# A nanobody against a nuclear transport factor 2 family protein

The binder covers a surface where nonpolar side chains from strands and a helix meet loops rich in proline and acidic residues. This surface belongs to a nuclear transport factor 2 family protein from Nocardioides aestuarii, and the binder is a nanobody. All structures and binding effects here are computed, not measured, and may be mistaken.

Target sequence: MPSRTIAGMDHVAAFDAAVDSGDWEGFARRFSEDAVMVFHGVPAGPFEGRAAIAAAYAADPPDEPLEVVGPVVVDGDFLVLHFCWVDSGGTGTMRLRLDPAGLVARLEVSFDPPSDG

Starting nanobody: QVQLQESGGGLVQAGGSLRLSCATSTHTLSRYNMAWFRQAPGKEREFVAVLTASGKRADYANSVKNRFTISRDNAKNTVYLQMNSLKPEDTAVYYCAADLSWLGLELEEAYENWGQGTQVTVSS

Modelled complex:
């Protein structure tokens, strides 16, 4: 549906804007107050709450933008999208669940190993 | 899984220089954050340096800043650690490591891909 696919694209666009500006407090306001962010296969997190999410990005700021690869897919309450890092070329998957106000209540991220390894 | 193999270690006098190399099995080295860690006898493994996958940022432990430089050559699938002004306290086994995420790059727990290590010994 257009509004749900737009929300997924908007999240990546906001992330990219935050990479450029360094404003991770502003980016974190897109998450609900008690949102949860999880990175699979990474020994960091889960990050619980908007403040913890802001702090996580501020401590380890991403240094390149993302691009959405292919369509945003609806899977129950989740929006699922694939992304690549624009400069390095790494790929991964993002699963977002929004609350009724349109804020991100849950974000799950995984990173793909390269095919040659 | 990427395979990593360090080389270039050895015995060097204090004040001297060494360059460590880390050969990687991947033809897509640009997708990895690459780091060096070291472990002195009886101590925990500690962070030395990291170069992000984008190549835009390198971070260093305070103890090695301005003496060590991390770099990579993607065409040769190799990561380097240039070590200048070496001190006896730099004596350790040096390990290279690779990671696909951007989080926690100074923590050894972030890395699932490790080399076997190369010994660096700095004598006074």
């Amino acid at each position: 549906m257009p509004s749900r696919t737009i929300a997924g694209m908007d999240h990546v666009a906001a992330f990219d804007a935050a990479v450029d500006s360094g404003d991770w407090e502003g980016f974190a306001r897109r998450f609900s107050e008690d949102a949860v962010m999880v990175f699979h296969g990474v020994p960091a997190g889960p990050f619980e709450g908007r403040a913890a999410i802001a702090a996580a990005y501020a401590a380890d700021p991403p240094d390149e933008p993302l691009e959405v690869v292919g369509p945003v897919v609806v899977d129950g309450d989740f929006l699922v999208l694939h992304f690549c890092w624009v400069d390095s070329g790494g790929t991964g998957t993002m699963r977002l669940r929004l609350d009724p106000a349109g804020l991100v209540a849950r974000l799950e991220v995984s990173f793909d190993p390269p095919s040659d390894g | 899984q990427v395979q990593l193999q360090e080389s270039g270690g050895g015995l060097v006098q204090a004040g001297g220089s060494l360059r460590l190399s880390c050969a990687t099995s991947t033809h897509t080295l640009s997708r990895y954050n690459m780091a060096w860690f070291r472990q002195a006898p009886g101590k925990e493994r500690e962070f030395v340096a990291v170069l992000t996958a984008s190549g835009k940022r390198a971070d260093y432990a305070n103890s090695v800043k301005n003496r060590f430089t991390i770099s990579r050559d993607n065409a040769k699938n190799t990561v380097y650690l240039q070590m200048n002004s070496l001190k006896p306290e730099d004596t350790a086994v040096y390990y290279c490591a690779a990671d696909l995420s951007w989080l926690g790059l100074e923590l050894e727990e972030a890395y699932e891909n490790w080399g076997q290590g190369t010994q660096v010994t700095v004598s006074s």

Numbering runs sequentially along each chain, without an antibody scheme. Initially, the binder's CDR1 loop lies by the target's G89, G90, P114 and D116, CDR2 meets P61, D63, E64 and D87, and CDR3 reaches the region around F39, V42, Y57, D60 and F111. Every substitution is in the binder, and each candidate is compared with the current lead, at first the starting nanobody.

## Candidate 1

What does Y32N/L103A do to binding?

It is predicted to impair binding. In CDR1, Y32 rests against the target's P114, which asparagine only grazes. In CDR3, L103 lies against the target's F39, V42 and A44, whereas alanine merely brushes A44 and D60. The binder's K56 also loses its hydrogen bond to the target's D63 backbone. Reduced nonpolar contact is a plausible cause.

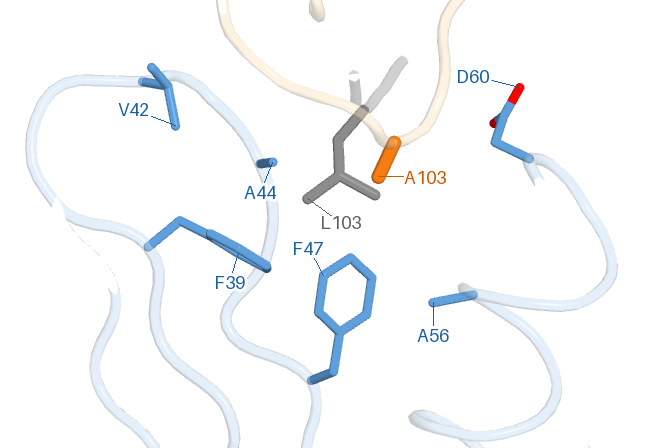
L103A is shown with the target's F39, V42 and A44, with the old side chain in gray, the new one in orange and target residues in blue. The close-ups each come from a single predicted structure, whose polar contacts are dashed; the description keeps to bonds found in a majority of the models.

## Candidate 2

With T52S/L100A/S101F/W102F, would the complex be more or less stable?

Less stable, by prediction. In CDR2, S52 keeps threonine's hydrogen bond to the target's D63 but not its packing. In CDR3, A100 gives up the target's P113 and P114, while F101 adds G41. F102 retains most of tryptophan's nonpolar neighbors but, lacking the ring NH, loses the hydrogen bond to the target's D60 backbone. A new salt bridge from the binder's R57 to D60 apparently cannot compensate.

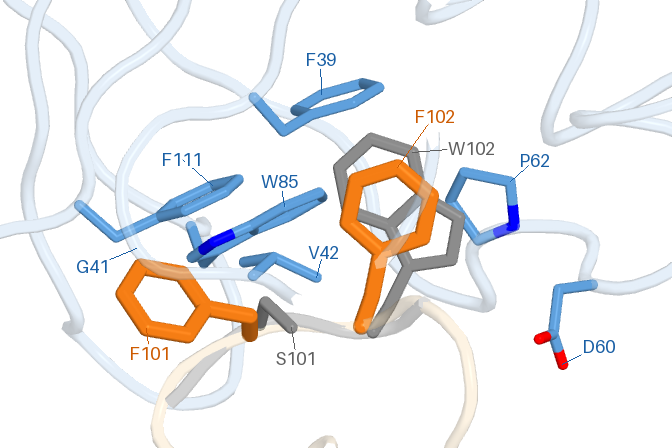
W102F and S101F appear with the target's F39, V42, D60 and F111.

## Candidate 3

Is R31K/S54N/L103Y/A110R an upgrade or a downgrade for binding?

A large predicted downgrade. In the current lead, R31 of CDR1 hydrogen-bonds to the target's G89 backbone and S54 of CDR2 to D63, while L103 and A110 of CDR3 lie by V42 and P43, respectively. The candidate cannot be placed reliably on the target, so its contacts offer no explanation.

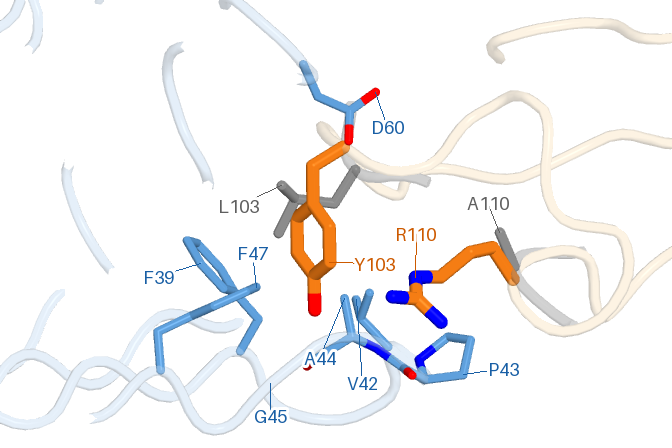
L103Y and A110R are laid onto the earlier design's pose near the target's F39, V42 and P43.

## Candidate 4

Is R31Y/G104D worse at binding than the current lead?

Yes, it is predicted to be far worse, and its position on the target is uncertain. Tyrosine replaces the arginine lying along the target's G89, G90 and P114. In CDR3, G104 hydrogen-bonds through its backbone to the target's D60, so an aspartate here might bring like charges together.

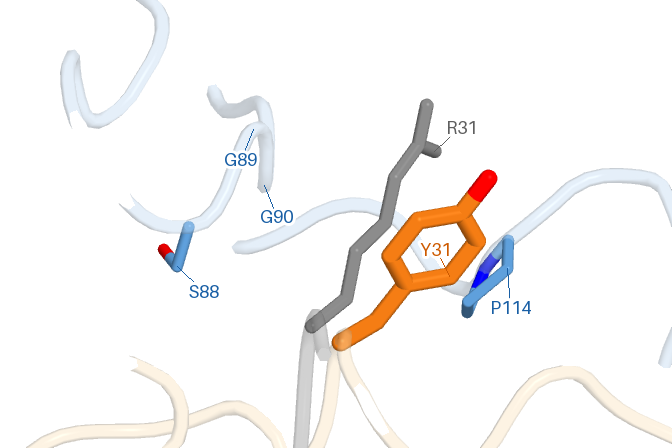
R31Y is laid onto the earlier design's pose beside the target's G89, G90 and P114.

## Candidate 5

How is binding affected by H27R/T28R/L103K/E109Q?

Negatively, in the prediction. H27 and T28 of CDR1 only skim the target's D116, and E109 of CDR3 rests on P43. Arginines might seem suited to the acidic D116, but no dependable pose emerges to show a pairing. Lysine at 103 would put a charge beside the target's nonpolar F39 and V42, a possible cost.

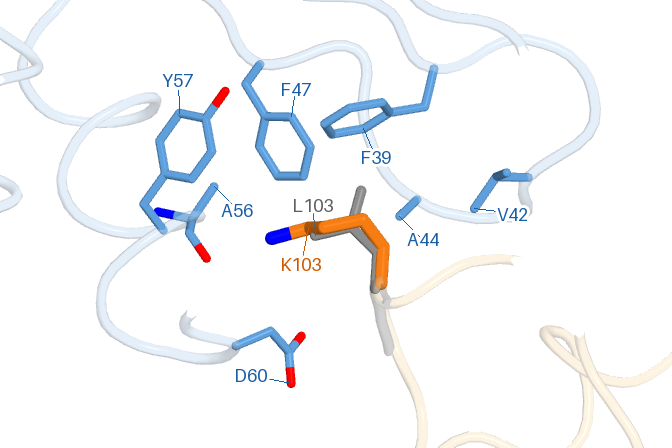
L103K is shown among the target's F39, V42, A44 and F47.

## Candidate 6

Would you rate S30V/S101D as positive, negative or null for affinity?

Most likely negative, with a large predicted loss and no trustworthy binding arrangement. S30 of CDR1 hardly reaches the target's S88, but S101 sits against V42 and F111. Aspartate there would have to shed water with no positive partner, which makes it the likelier culprit.

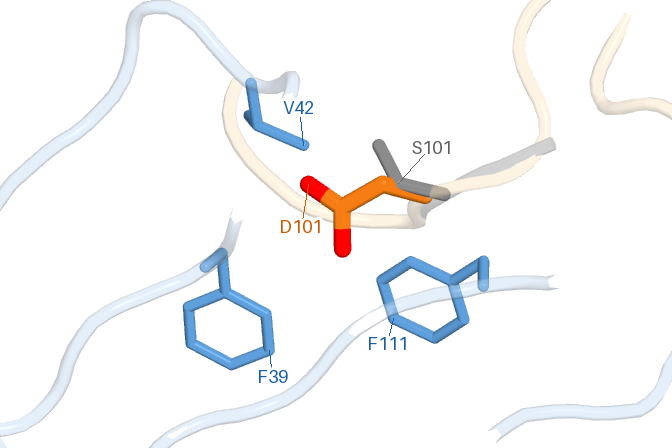
S101D appears beside the target's F39, V42 and F111.

## Candidate 7

What does A53S/E109Q do to binding?

It is expected to weaken binding. A53 of CDR2 grazes the target's S88, and serine adds only a faint touch of E64, with no hydrogen bond. Glutamine at 109 removes a charge and loosens the contact with the target's P43. These small shifts do not clearly explain the result.

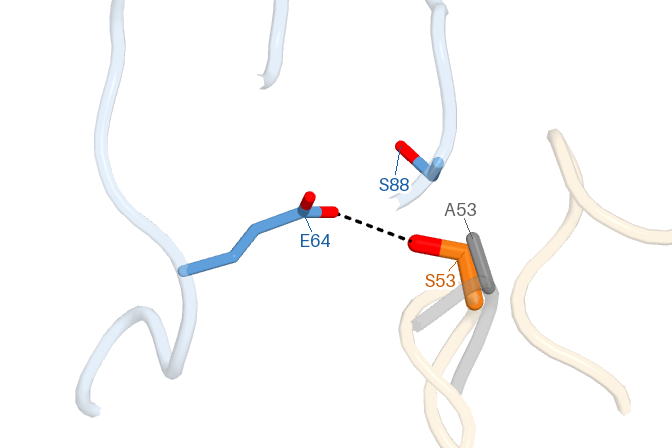
A53S is shown with the target's E64 and S88.

## Candidate 8

Would S30N/S54H/K56R/L103K make the complex more or less stable?

Much less stable, as modelled, with no settled pose. Besides changing the peripheral S30 and again charging position 103, it alters CDR2, where S54 and K56 hydrogen-bond to the target's D63 and K56 forms a salt bridge with D87. Bulkier histidine and arginine may fit this network poorly.

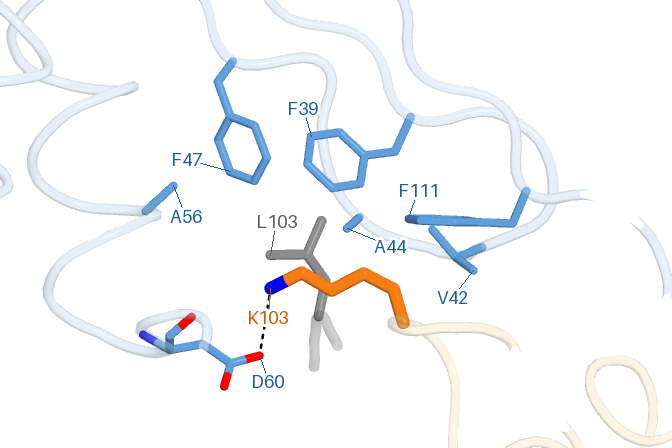
L103K is drawn with the target's F39, V42, A44 and D60.

## Candidate 9

For binding, is S101T/L103F an upgrade or a downgrade?

Neither; it is predicted to be a sideways move. T101 keeps serine's contacts with the target's V42 and F111. F103 leaves V42 but holds the target's F39 and A44 and extends to F47, A56, Y57 and D60. The patch seems to accommodate a nonpolar ring without rewarding the wider contact, and the current lead stays.

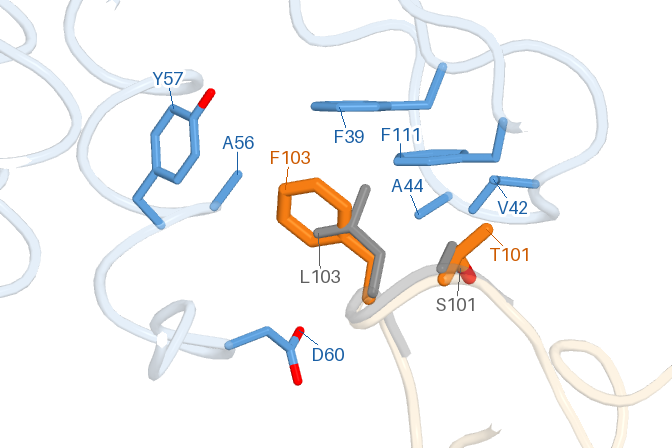
L103F and S101T appear with the target's F39, V42, Y57 and F111.

## Candidate 10

Does T28P/A53S/S54Y/L103I bind worse than the current lead?

Yes, much worse in the prediction, and where it would sit is unclear. T28 and A53 make only glancing contacts, although proline could reshape CDR1. Tyrosine replaces the small serine bonded to the target's D63, and isoleucine changes the branching next to F39. Any of these could be responsible.

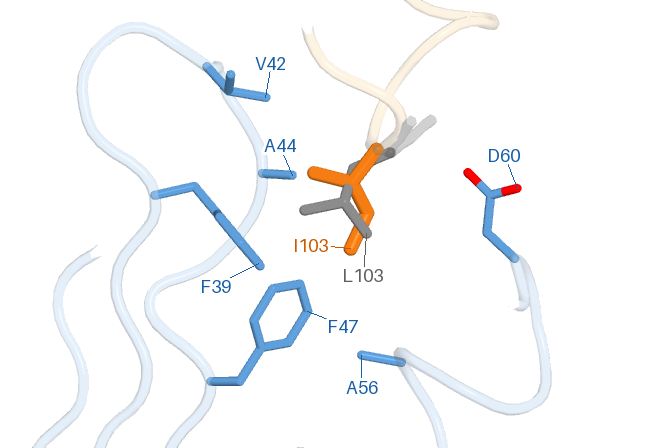
L103I is shown beside the target's F39, V42 and A44.

## Candidate 11

How does K56N/A110W affect binding?

Negatively, according to the prediction. N56 preserves lysine's contacts with the target's D63, but the salt bridge to D87 becomes an ordinary hydrogen bond. W110 lies against the target's A44 and F47, where alanine only brushed P43. The lost charge pairing may outweigh the added packing, though neither change is tested alone.

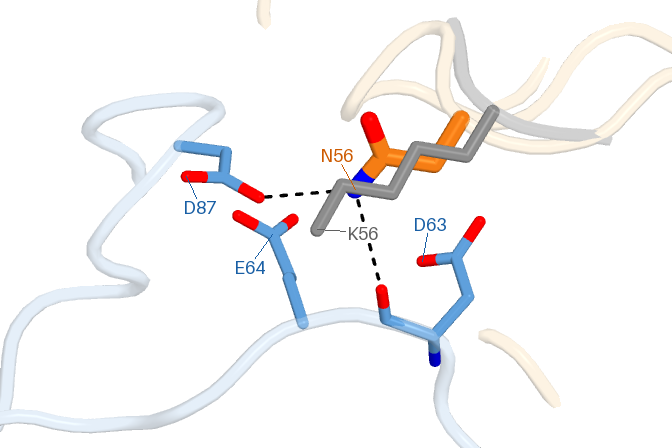
K56N is drawn with the target's D63, E64 and D87.

## Candidate 12

Is R31T/W102G positive, negative or null for affinity?

Positive, most likely: predicted binding improves, and this becomes the current lead. T31 keeps only the target's G90, giving up G89 and P114. G102 abandons tryptophan's extensive packing, including the target's F39, Y57, W85 and F111, and just grazes D60. In CDR3, L100 leaves the target's P114 while E112 gains P43.

So much lost contact does not explain a gain. Glycine may let CDR3 settle more comfortably, but the credit belongs to the pair.

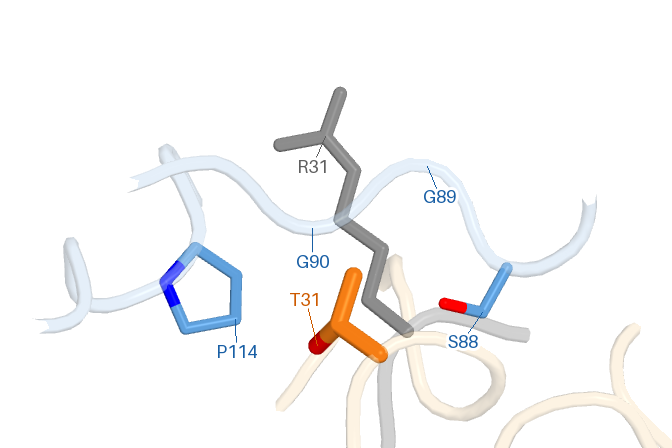
R31T is shown with the target's G89, G90 and P114.

## Candidate 13

What does T26V/Y32F/L100S/S101G do to binding?

It is predicted to impair binding severely, leaving no credible pose. In CDR1, valine removes the hydroxyl with which T26 can bond to the target's D116, and phenylalanine keeps a ring at the position facing P114. L100 and S101 both contact the target's F111 in the current lead, so shrinking them may weaken CDR3's hold.

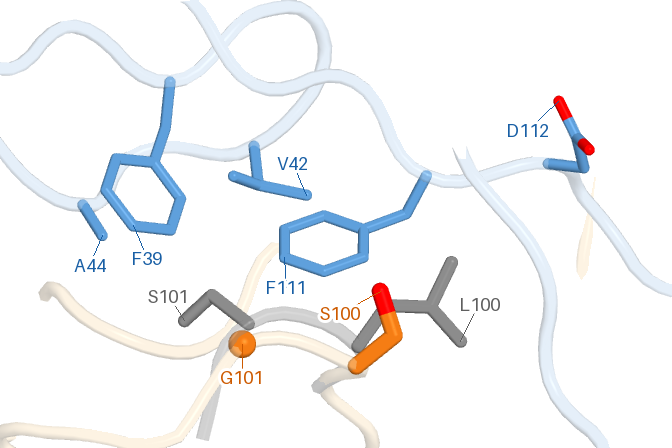
L100S and S101G are laid onto the earlier design's pose near the target's F39, V42 and F111.

## Candidate 14

With T28S/T31K/R57P/E112D, would the complex be more or less stable?

Far less stable, by prediction, and the geometry is unresolved. T28 is marginal to the interface, but lysine restores a long, charged side chain by the target's G90. Proline cannot donate the hydrogen bond that R57 of CDR2 makes to the target's P61 backbone, and aspartate shortens the binder's reach toward V42 and P43. The individual costs are unknown.

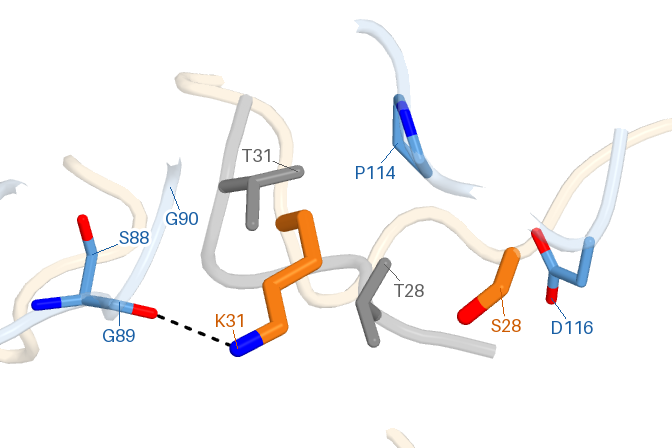
T31K and T28S appear with the target's G90, P114 and D116.

## Candidate 15

Is L100Q/S101D an upgrade or a downgrade for binding?

A steep computed downgrade, with no convincing placement. In the current lead, L100 leans on the target's F111, and S101 on both F39 and F111. An amide and a carboxylate are probably poor partners for these rings, consistent with candidate 6.

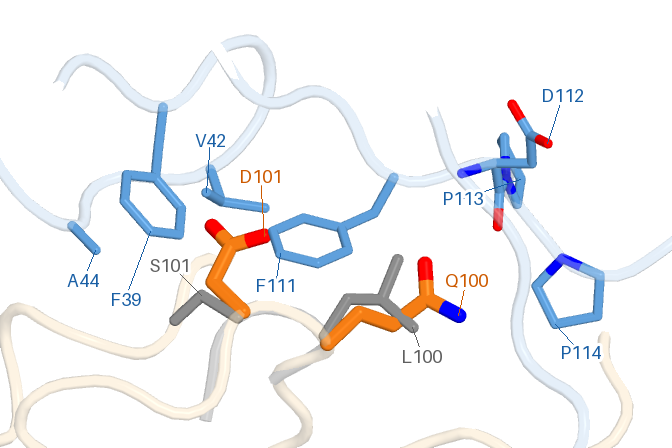
S101D and L100Q are laid onto the earlier design's pose near the target's F39 and F111.

## Candidate 16

Is K56R/L100S/G104T/L105K worse at binding than the current lead?

Yes, it is expected to be far worse, and its pose is doubtful. Arginine keeps the charge facing the target's D87 but changes its shape, and serine removes leucine's bulk beside F111. G104 and L105 of CDR3 both hydrogen-bond through their backbones to the target's D60, so replacing them might distort that stretch.

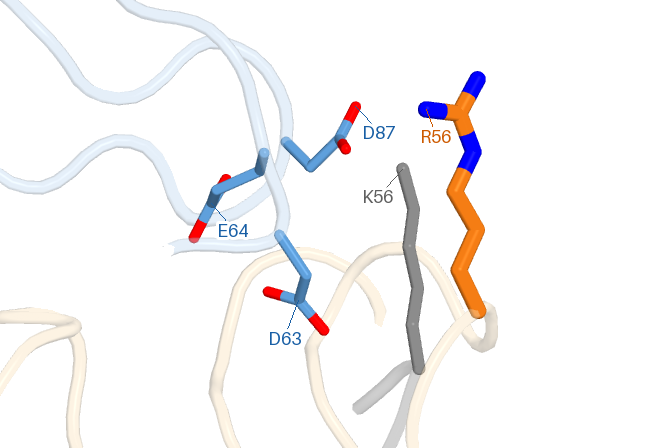
K56R is shown with the target's D63, E64 and D87.

## Candidate 17

How is binding affected by M34V/D99T/E106R/A110G?

Positively, in the prediction, making this the current lead. Position 34 of CDR1 has no steady target contact before or after. In CDR3, T99 newly brushes the target's V42 and P43, R106 newly brushes D60, and G110 grazes P43 as alanine did. The binder's T28 gains packing with the target's P114, while S101 loses F111.

Such light contacts explain little. Removing two negative charges and adding a positive one may suit this acidic surface, though no substitution is isolated.

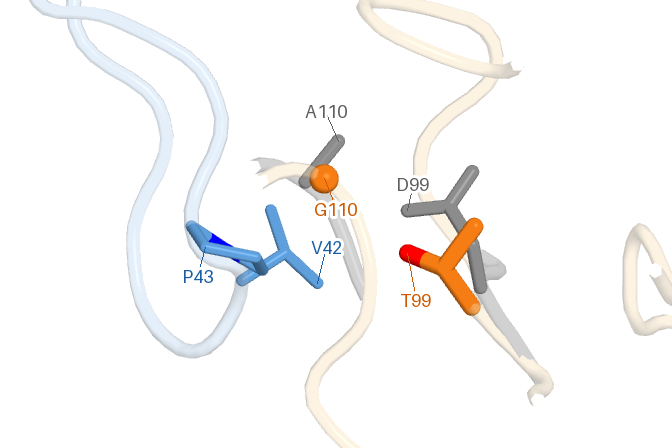
D99T and A110G are drawn with the target's V42 and P43.

## What this target wants from a binder

The best design is candidate 17, which carries R31T/M34V/D99T/W102G/E106R/A110G. It is predicted to bind far better than the starting nanobody, with a confidently modelled interface.

Final nanobody: QVQLQESGGGLVQAGGSLRLSCATSTHTLSTYNVAWFRQAPGKEREFVAVLTASGKRADYANSVKNRFTISRDNAKNTVYLQMNSLKPEDTAVYYCAATLSGLGLRLEEGYENWGQGTQVTVSS

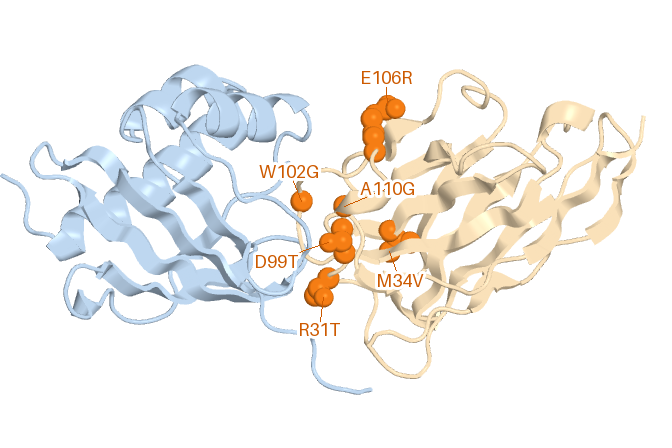
The whole final complex shows the target in pale blue, the binder in pale orange and the side chains that differ from the start as orange spheres.

In CDR1, the predictions favor H27, T28 and Y32 against the target's P114, with a compact threonine at 31 against G90. In CDR2, they favor keeping the polar network: small hydroxyl side chains at 52 and 54 for the target's D63, lysine at 56 for D63 and D87, and arginine at 57 for the P61 backbone.

In CDR3, they favor leucine at 100 on the target's F111, a small neutral residue at 101 by V42, and leucine at 103 against F39, F47, A56 and Y57. Phenylalanine at 103 appears tolerated in the starting background. The backbones of the binder's G104 and L105 hold the target's D60, and its E112 rests on V42 and P43. Glycine at 102 and a less acidic loop accompany the predicted gains.

The predictions discourage aspartate at 101, lysine or alanine at 103, polar residues at 100, and disturbing CDR2's network or the backbone beside the target's D60. Extra bulk and contact alone do not ensure better predicted binding. Because every candidate combines substitutions, each single-position preference remains an inference.